# Designing a Minibinder Against GlcG

Let's begin with a methionine. It sits on a helix of our target, the bacterial Glc operon protein GlcG, beside a strand of nonpolar side chains, with charged residues around the edges of the patch.

Here is the target: MSMRRIAALVGGATLLVAGLASAQVPQYGTNVTLEQARKYAAAADAEARKNNWPVAIAIVDTAGNLVYFQRTDNTQTASMQVSVDKAVSSAIYRRSTKVFQDAVAGGGAGLRALNLRGASTVEGGVPLILDGKIIGGIGVSGVNADQDGVVAMAGAAAK

And here is our starting design, a 65-residue minibinder: DKVERAENGIKLFAKNPEVFDIGQAAKYFKKIFKKDQKEELKKIVEKYKDKFKSPEGFEELLKKL

A model of the two together, with the target as the first chain:
Amino acid sequence: MSMRRIAALVGGATLLVAGLASAQVPQYGTNVTLEQARKYAAAADAEARKNNWPVAIAIVDTAGNLVYFQRTDNTQTASMQVSVDKAVSSAIYRRSTKVFQDAVAGGGAGLRALNLRGASTVEGGVPLILDGKIIGGIGVSGVNADQDGVVAMAGAAAK
Amino acid sequence: DKVERAENGIKLFAKNPEVFDIGQAAKYFKKIFKKDQKEELKKIVEKYKDKFKSPEGFEELLKKL
């Protein structure tokens, strides 16, 4: 996203850093297709299998609608819904669930993340990005949150 | 191929530092490479320094590796 709204550069005085901060989160693109979702899920699954981690993997579009789901045998039952919640959170808030996890862990104003509708505060969900735009989210659940996060990142980094 | 996986991930995270948690990214890269390959991983990250949206993001990732 190299967009700009750059006319503000001339002003100078009322500045400041605002231009960089406000434009950093990618915009939404087209929704992830099933074919794309299979590629993301395969990469996540490969990482989970390499480590012998039974997980559920969920992929949603930009509106949070489920596109793809799989569960490895012996994955804990709660992870079916938790993986979906992580994927939805990542898509609709355009940031990883780890951001919310850290906000809550820091306390104070960060606890407000617990009141955000559809936000998940447990690591394991990340946005899916293609050509600089968010096309959906992936959520992983089944092992420790940091391990779920590794699997989700492997999915998001797929070619 | 772990090098290709790392390169794809670095390019993704370098362009989108506001979306991904830098600690998550570092953990993912360390999972691809073994402990004794840490310098190899750092060289790959350095190869893509100019793809990072900011110097701060680049330095922070290196610190967490």
């Amino acid at each position: 996203m190299s967009m700009r709204r750059i006319a503000a550069l001339v002003g100078g005085a009322t500045l400041l850093v605002a231009g960089l901060a406000s434009a950093q989160v990618p915009q939404y693109g087209t929704n992830v297709t099933l074919e794309q979702a299979r590629k993301y899920a395969a990469a996540a699954d490969a990482e989970a299998r390499k480590n012998n981690w039974p997980v559920a993997i969920a992929i949603v579009d930009t509106a949070g609608n489920l596109v793809y789901f799989q569960r490895t045998d012996n994955t804990q039952t709660a992870s079916m819904q938790v993986s979906v919640d992580k994927a939805v959170s990542s898509a609709i808030y355009r940031r990883s669930t780890k951001v919310f996890q850290d906000a809550v862990a820091g306390g104070g104003a960060g606890l407000r993340a617990l009141n955000l509708r559809g936000a998940s505060t447990v690591e394991g969900g990340v946005p899916l990005i293609l050509d600089g735009k968010i096309i959906g989210g992936i959520g992983v659940s089944g092992v420790n949150a940091d391990q779920d996060g590794v699997v989700a990142m492997a999915g998001a980094a797929a070619k | 191929d772990k090098v290709e996986r790392a390169e794809n991930g670095i390019k993704l995270f370098a362009k989108n530092p506001e979306v991904f948690d830098i600690g998550q990214a570092a953990k993912y890269f360390k999972k691809i490479f073994k402990k004794d390959q840490k310098e190899e991983l750092k060289k790959i990250v350095e190869k893509y320094k100019d793809k990072f949206k900011s110097p701060e993001g680049f330095e922070e990732l290196l610190k967490k590796l």

The structures are all computed, so take every effect on binding as a prediction rather than a measurement.

Our methionine is M153. At the start, the binder surrounds it with F13 from helix 1, F20 from the loop that follows, and Q24 and Y28 from helix 2. That central loop also lies against the target's strand, at V126, P127 and I129. A script chooses the mutations, always in the binder, and each variant is built on the running best and compared with it.

## Helix 2 and the central loop

We start on helix 2 with Q24E+K31S. The binder's Q24 hydrogen-bonds to target S96 and rests against K98, E123 and M153, while its K31 hydrogen-bonds to target N51 and leans on V150. With Q24E+K31S, the predicted affinity of the binder for the target rises, and this becomes the running best.

E24 keeps the glutamine's contacts, despite the like charge of target E123. S31 finds new hydrogen bonds, to target E47 and, through the backbone, to K50. Meanwhile the binder's K27 forms a salt bridge with target E123 and meets D146, and its N8 reaches target K159. This richer polar network may explain the gain, though we can't apportion it between the mutations.

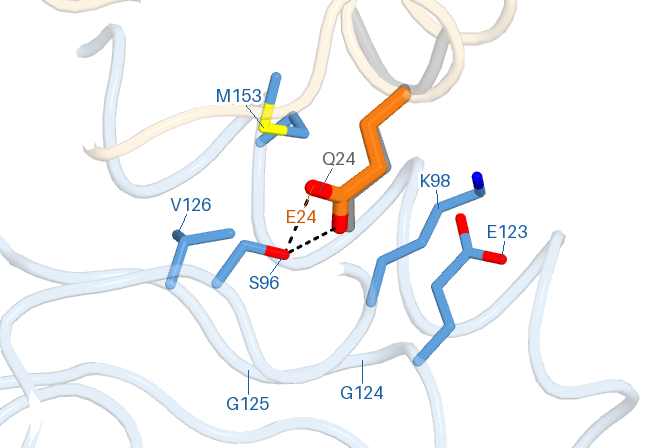
Q24E is shown among target residues including S96, K98, E123 and M153, with the old side chain gray, the new one orange and the target's residues blue. These views use one predicted model apiece and draw its polar contacts as dashes; the description keeps to bonds found in a majority of the models.

In the loop we have E18Q+V19F. E18 only grazes the target's Q24, V25 and R95. V19 nestles against target P26, P127 and I129, and its backbone hydrogen-bonds to that of S96. As for this pair, the binder ends up binding better in the model, so we carry both forward.

Q18 brushes target R94. F19 covers target P26, I129 and I134 but gives up P127 and the backbone bond, and the binder's F13 leaves M153. The larger nonpolar surface might help, as might removing a charge, but the contacts don't settle it.

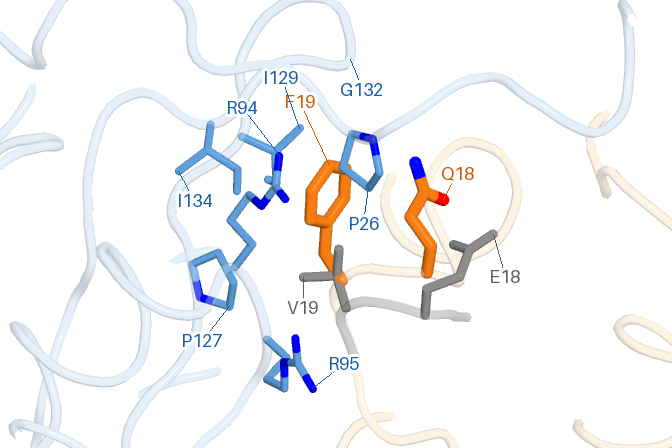
V19F and E18Q appear with target residues including P26, R94, I129 and I134.

Now consider F19V+F20Y+I32L. F19 lies on the patch we just saw, F20 sits against target V126, I129 and M153, and I32, on helix 2, has no lasting contact. With these mutations installed, we have what is predicted to be a superior binder, and a new running best.

V19 recovers target P127 and the backbone bond to S96. Y20 keeps the ring's contacts, adds P127, and hydrogen-bonds to that proline's backbone. L32 just skims target E47 and K50. The binder's F13 returns to M153, while its R5 loses a salt bridge to target E47 but also escapes the like charge of K50. Tyrosine plausibly suits this spot because it offers a ring to the nonpolar side chains and a hydroxyl to the backbone, although its share isn't isolated here.

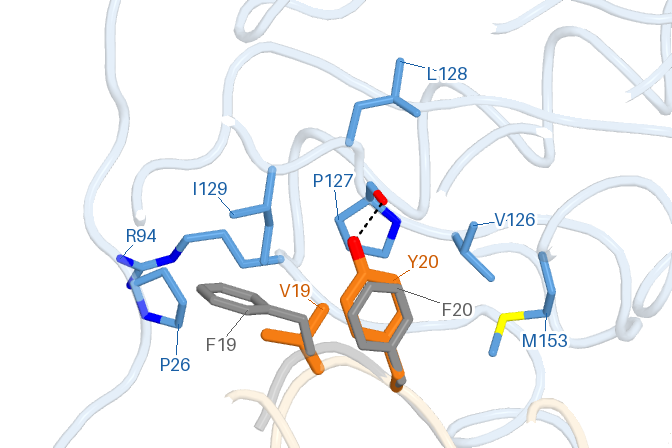
F19V and F20Y are drawn beside target residues including P26, V126, P127, I129 and M153.

Next is D21N+Y28R. The loop's D21 makes a salt bridge with target K98, close to the like-charged D102. On helix 2, Y28 lies across target M153, A154 and A157. This pair, when placed in the running best, shifts predicted binding very unfavorably, and we leave it behind. The binder can't be placed reliably, so there are no new contacts to read. Losing the charge pair, the aromatic cover or both could be responsible.

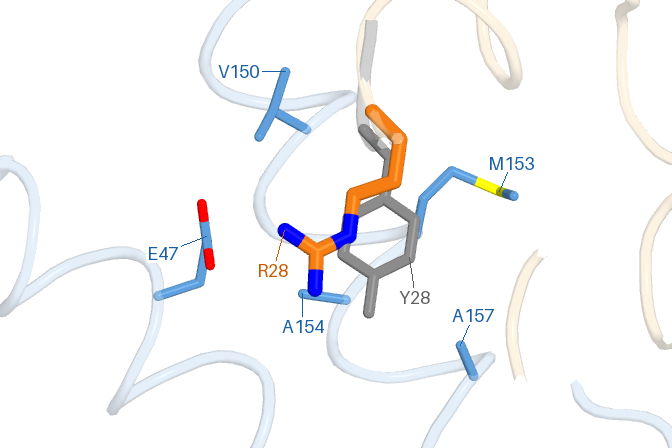
Y28R is shown with target E47, V150, M153, A154 and A157.

## The far helix and the helix 2 face

P55E changes a proline on helix 4 that has no regular partner on the target. We score the variant against the running best, and its predicted binding is judged about equivalent. The glutamate finds no partner either, which probably explains the indifference. We keep the proline.

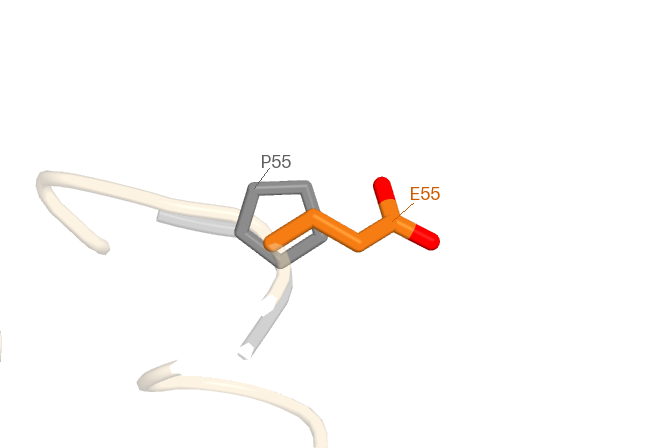
P55E is shown with no target residue near enough to draw.

D21N+Y28E takes us back to the aspartate paired with target K98 and the tyrosine over target M153. With these mutations, the computed affinity falls steeply, and the running best stands. Again, no trustworthy arrangement emerges. A charge of either sign may be a poor match for the methionine and alanines beneath position 28. But notice that both variants also carry D21N, so we can't blame position 28 alone.

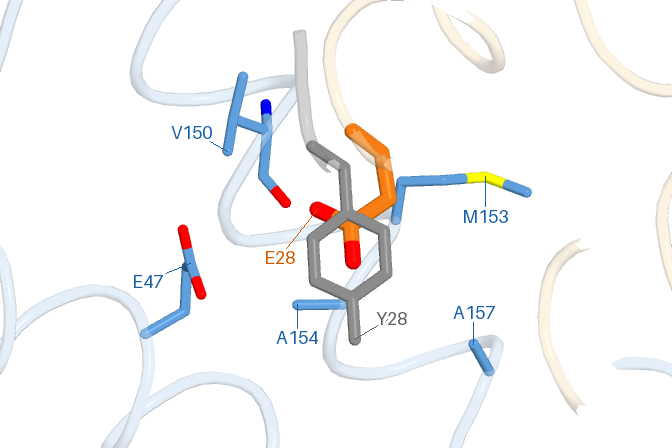
Y28E appears with target E47, V150, M153, A154 and A157.

## Around the rim

In R5I+Q18E, both old residues make only glancing contact: R5, on helix 1, with target A43 and A46, and Q18 with target A23, Q24, V25 and R95. As for this variant, the binder ends up with worse predicted binding, and we drop it. I5 makes no consistent contact, and E18 stays at the fringe, near the target's Q24, V25, R94 and R95. Such faint contacts don't explain the loss.

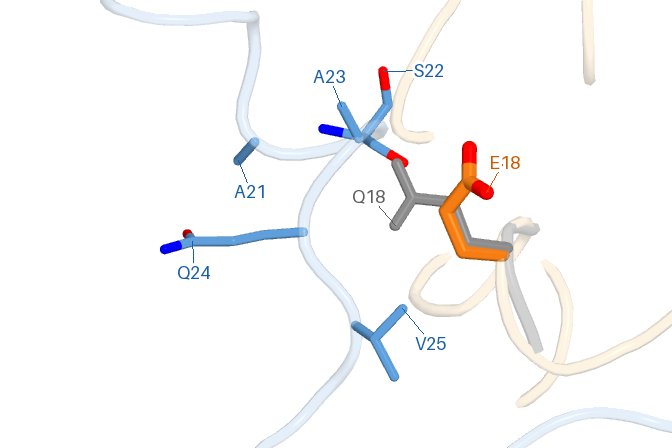
Q18E is drawn beside the target stretch from A21 to V25.

R5Y changes that same arginine, near the target's alanines, on its own. With R5Y installed, the design is expected to prove a far inferior binder, so R5 stays. The tyrosine doesn't settle against the target, and elsewhere the binder's F13 loses M153 and its E24 loses target E123. Both replacements so far remove a positive charge, so arginine may help indirectly, through electrostatics or the seating of helix 1.

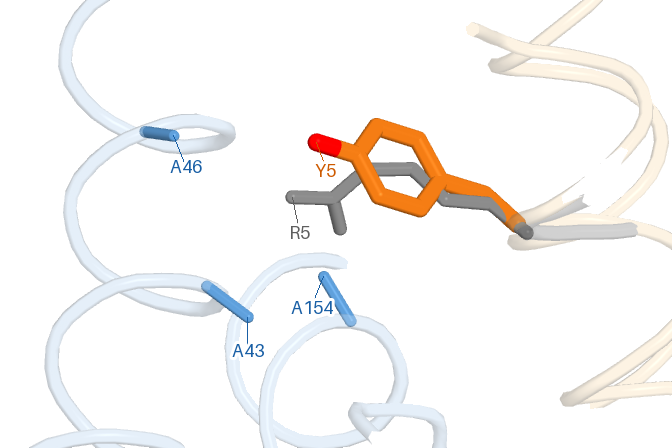
R5Y is shown with target A43, A46 and A154.

K53I alters a lysine in the loop before helix 4, which makes no sustained contact. This mutation, when placed in the running best, shifts modeled binding unfavorably and isn't kept. The isoleucine does reach target S22, so an added contact is no guarantee of a gain. The cause of the loss isn't apparent.

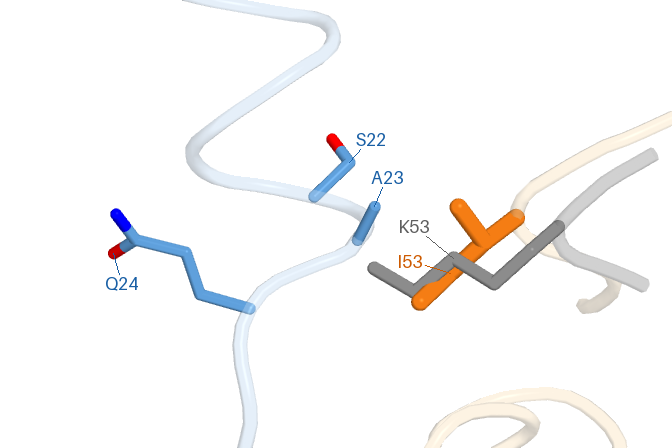
K53I appears with the target's S22, A23 and Q24.

## The nonpolar center

Y20A takes us to the tyrosine that lies against target V126, P127, I129 and M153 and bonds to the strand's backbone. Scored against the running best, this variant's predicted binding is judged far worse, and the model no longer finds a dependable placement. Here we have a single mutation, so the lesson is cleaner. A methyl group presumably can't fill the space between the target's strand and helix, and it has no hydroxyl to offer. Y20 stays.

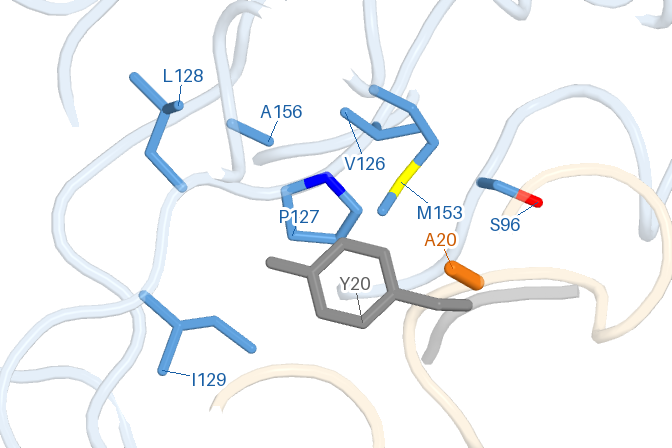
Y20A is shown among target residues including V126, P127, I129 and M153.

K27L+Y28H changes neighbors on helix 2, the lysine resting on target D146 and the tyrosine covering the M153 helix. With this pair, the predicted affinity drops sharply, and we keep neither. The binder's position is too uncertain to interpret. Histidine is smaller and more polar than tyrosine, so all three replacements at 28 fit a need for a broad, largely nonpolar ring. Each, however, comes with a second mutation.

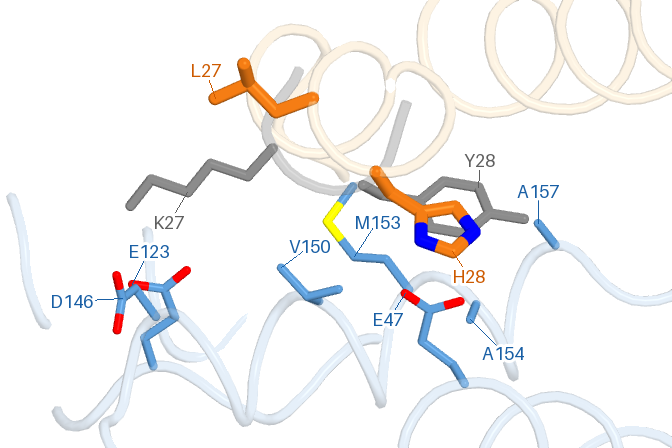
Y28H and K27L are drawn with target residues including D146, V150, M153 and A154.

Now take R5Y+N16M. R5 lightly brushes target A43 and A46, and the loop's N16 sits against target I129. As for this combination, the binder ends up binding much worse in the prediction, with no convincing bound structure, and we set it aside. R5Y alone already does great damage, so we learn little about methionine at 16.

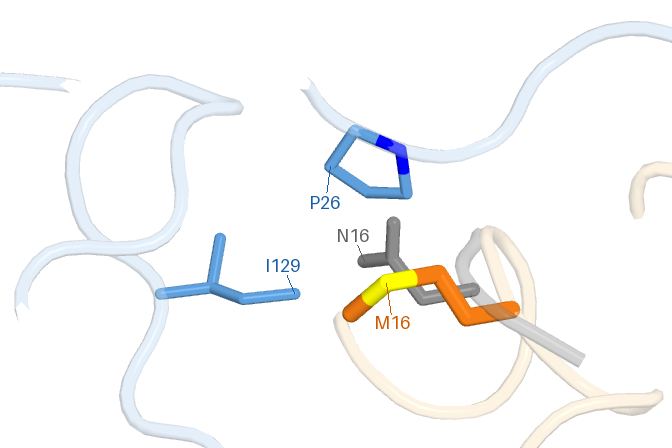
N16M is shown near target P26 and I129, with the variant laid onto the earlier design's pose.

F13V changes the helix 1 phenylalanine that presses against target M153 and A157. With F13V installed, the design is predicted to be a superior binder, and it becomes the running best.

The valine hardly reaches M153, yet other binder residues gain: Q18 now meets target V25, E24 meets target G149, and Y28 meets target E47. One reading is that the bulky ring props the binder up, and a smaller side chain lets the rest of the surface settle closer.

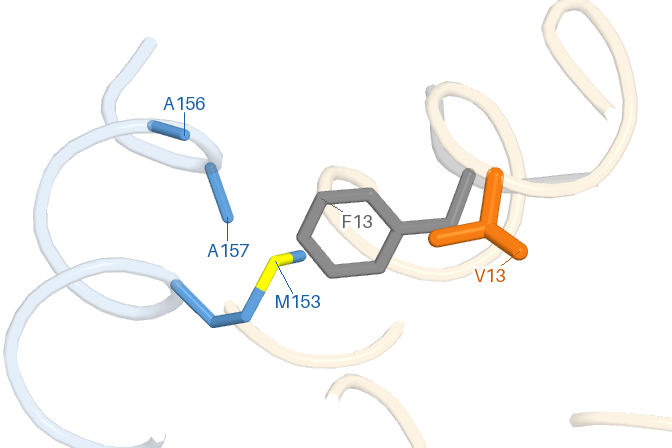
F13V appears with target M153, A156 and A157.

## The charged flanks and outer positions

In G9A+D21P, the helix 1 glycine is just within reach of target A157, and D21 holds its salt bridge to target K98. The pair, when placed in the running best, shifts computed binding unfavorably, so we don't carry it on.

A9 makes the same faint contact as glycine. P21 lies against target K98 and V99 but cannot form the salt bridge. The binder's Q18 also loses target V25, and its E24 loses target E123 and G149. The missing charge, or a loop constrained by proline, is a likely cause.

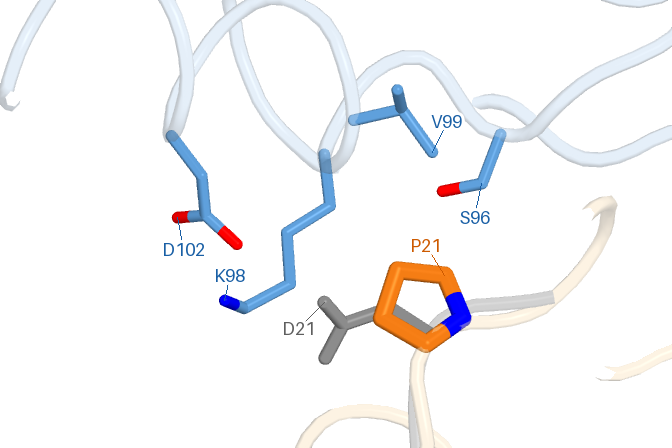
D21P is shown with target S96, K98, V99 and D102.

K27S+D36E changes the lysine that leans on target D146 and a loop aspartate with no settled contact. Set against the running best, its predicted binding is judged about the same, and we keep what we have. S27 only grazes target V150, and E36 stays unengaged. This suggests that the D146 contact is dispensable, and it points suspicion toward Y28H in the earlier pair, although serine and leucine needn't behave alike.

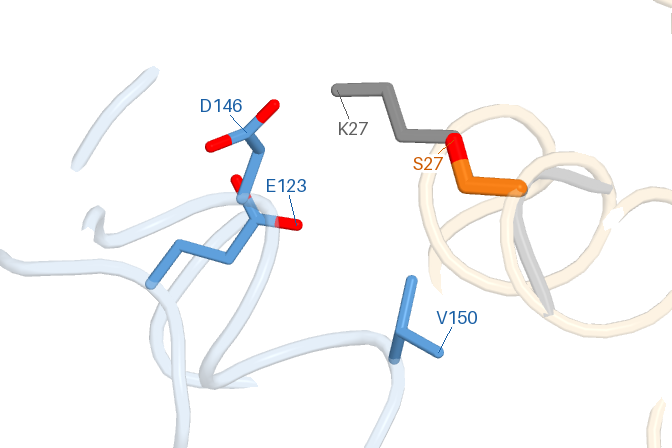
K27S is drawn with target E123, D146 and V150.

K35P+K64L replaces lysines in the loop after helix 2 and on helix 4, neither of which holds on to the target. With these mutations, the expected affinity stays roughly where it was, and the running best is unchanged. The new residues don't engage the target either, which is probably why they matter so little.

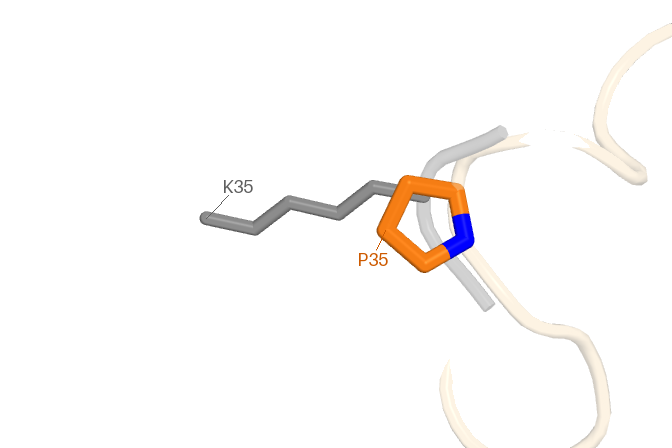
K35P is shown without target residues, since none lies close enough.

D21P+G57Y pairs a change at the partner of target K98 with one at a helix 4 glycine outside the interface. As for this variant, the binder ends up binding worse in the model, and we pass it over.

Y57 finds nothing to hold. P21 touches target S96, K98 and V99, without the salt bridge. The binder's Y28 picks up target A157, but its Q18 and E24 lose the same contacts as before. Seeing this pattern with different companion mutations makes D21P the likely culprit.

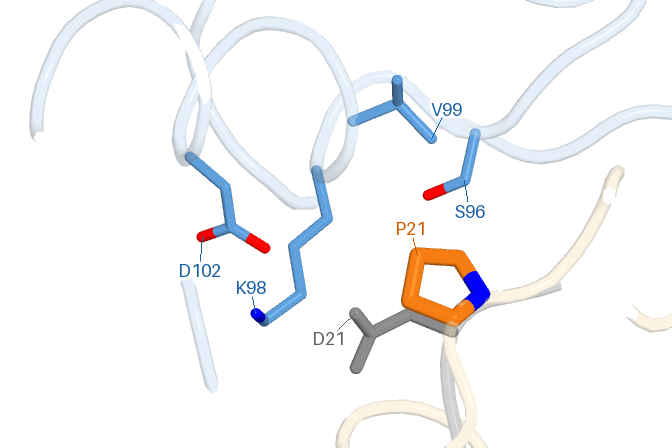
D21P appears beside target S96, K98, V99 and D102.

L32Q changes the helix 2 leucine that skims target E47 and K50. With L32Q installed, we get what is predicted to be an inferior binder, so leucine stays. The glutamine gains a hydrogen bond to target E47. However, the binder's Y28 trades its contact with E47 for target A157, and its S31 loses the backbone bond to target K50. The new bond seems to cost more among its neighbors than it returns.

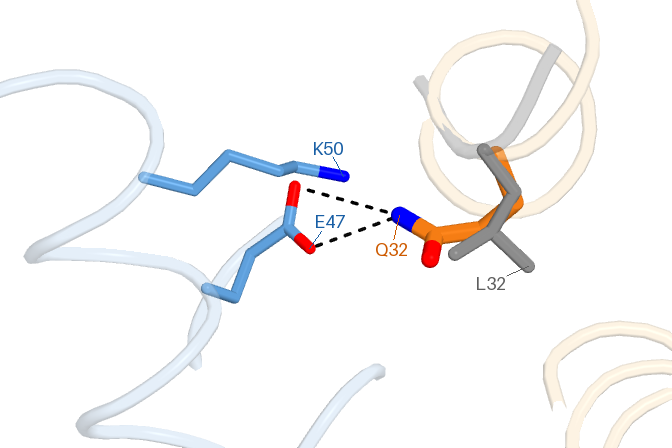
L32Q is shown with target E47 and K50.

## The whole interface

Our overall best is the variant that introduces F13V, and here is its sequence: DKVERAENGIKLVAKNPQVYDIGEAAKYFKSLFKKDQKEELKKIVEKYKDKFKSPEGFEELLKKL

Relative to the start it carries F13V+E18Q+F20Y+Q24E+K31S+I32L, with position 19 back at valine. Its predicted binding is far better than the starting design's, and its interface is modeled with confidence.

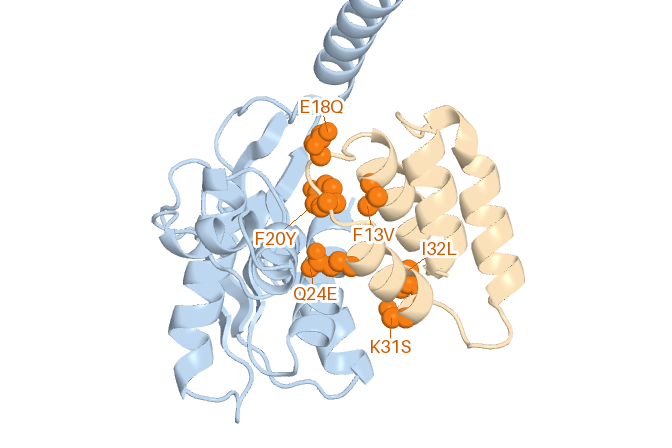
The whole final complex is shown with the target pale blue, the binder pale orange and the side chains that differ from the start as orange spheres.

So what does this target want? At the center, the predictions favor a large aromatic residue at binder position 20, with tyrosine spanning the target's strand and M153 while bonding to the backbone of P127. Valine at 19 sits alongside, its backbone paired with target S96, though phenylalanine there also appears in an improved variant. The binder's L12 and N16 help cover target I129. Tyrosine is favored at 28, over the M153 helix, with the caution that it is never changed alone. At 13, the smaller valine is favored over phenylalanine.

Around that center, the predictions favor aspartate at 21 facing target K98, and the combination of glutamate at 24 and serine at 31, bonding to target S96 and E47 respectively. They also favor keeping the binder's R5, L32 and K53, however little these touch.

They argue against alanine at 20, tyrosine at 5, glutamine at 32 and isoleucine at 53, and probably against proline at 21 and charged residues at 28. Above all, they favor judging a side chain by its effect on its neighbors, because on this surface a new contact can accompany weaker predicted binding, and giving one up can improve it.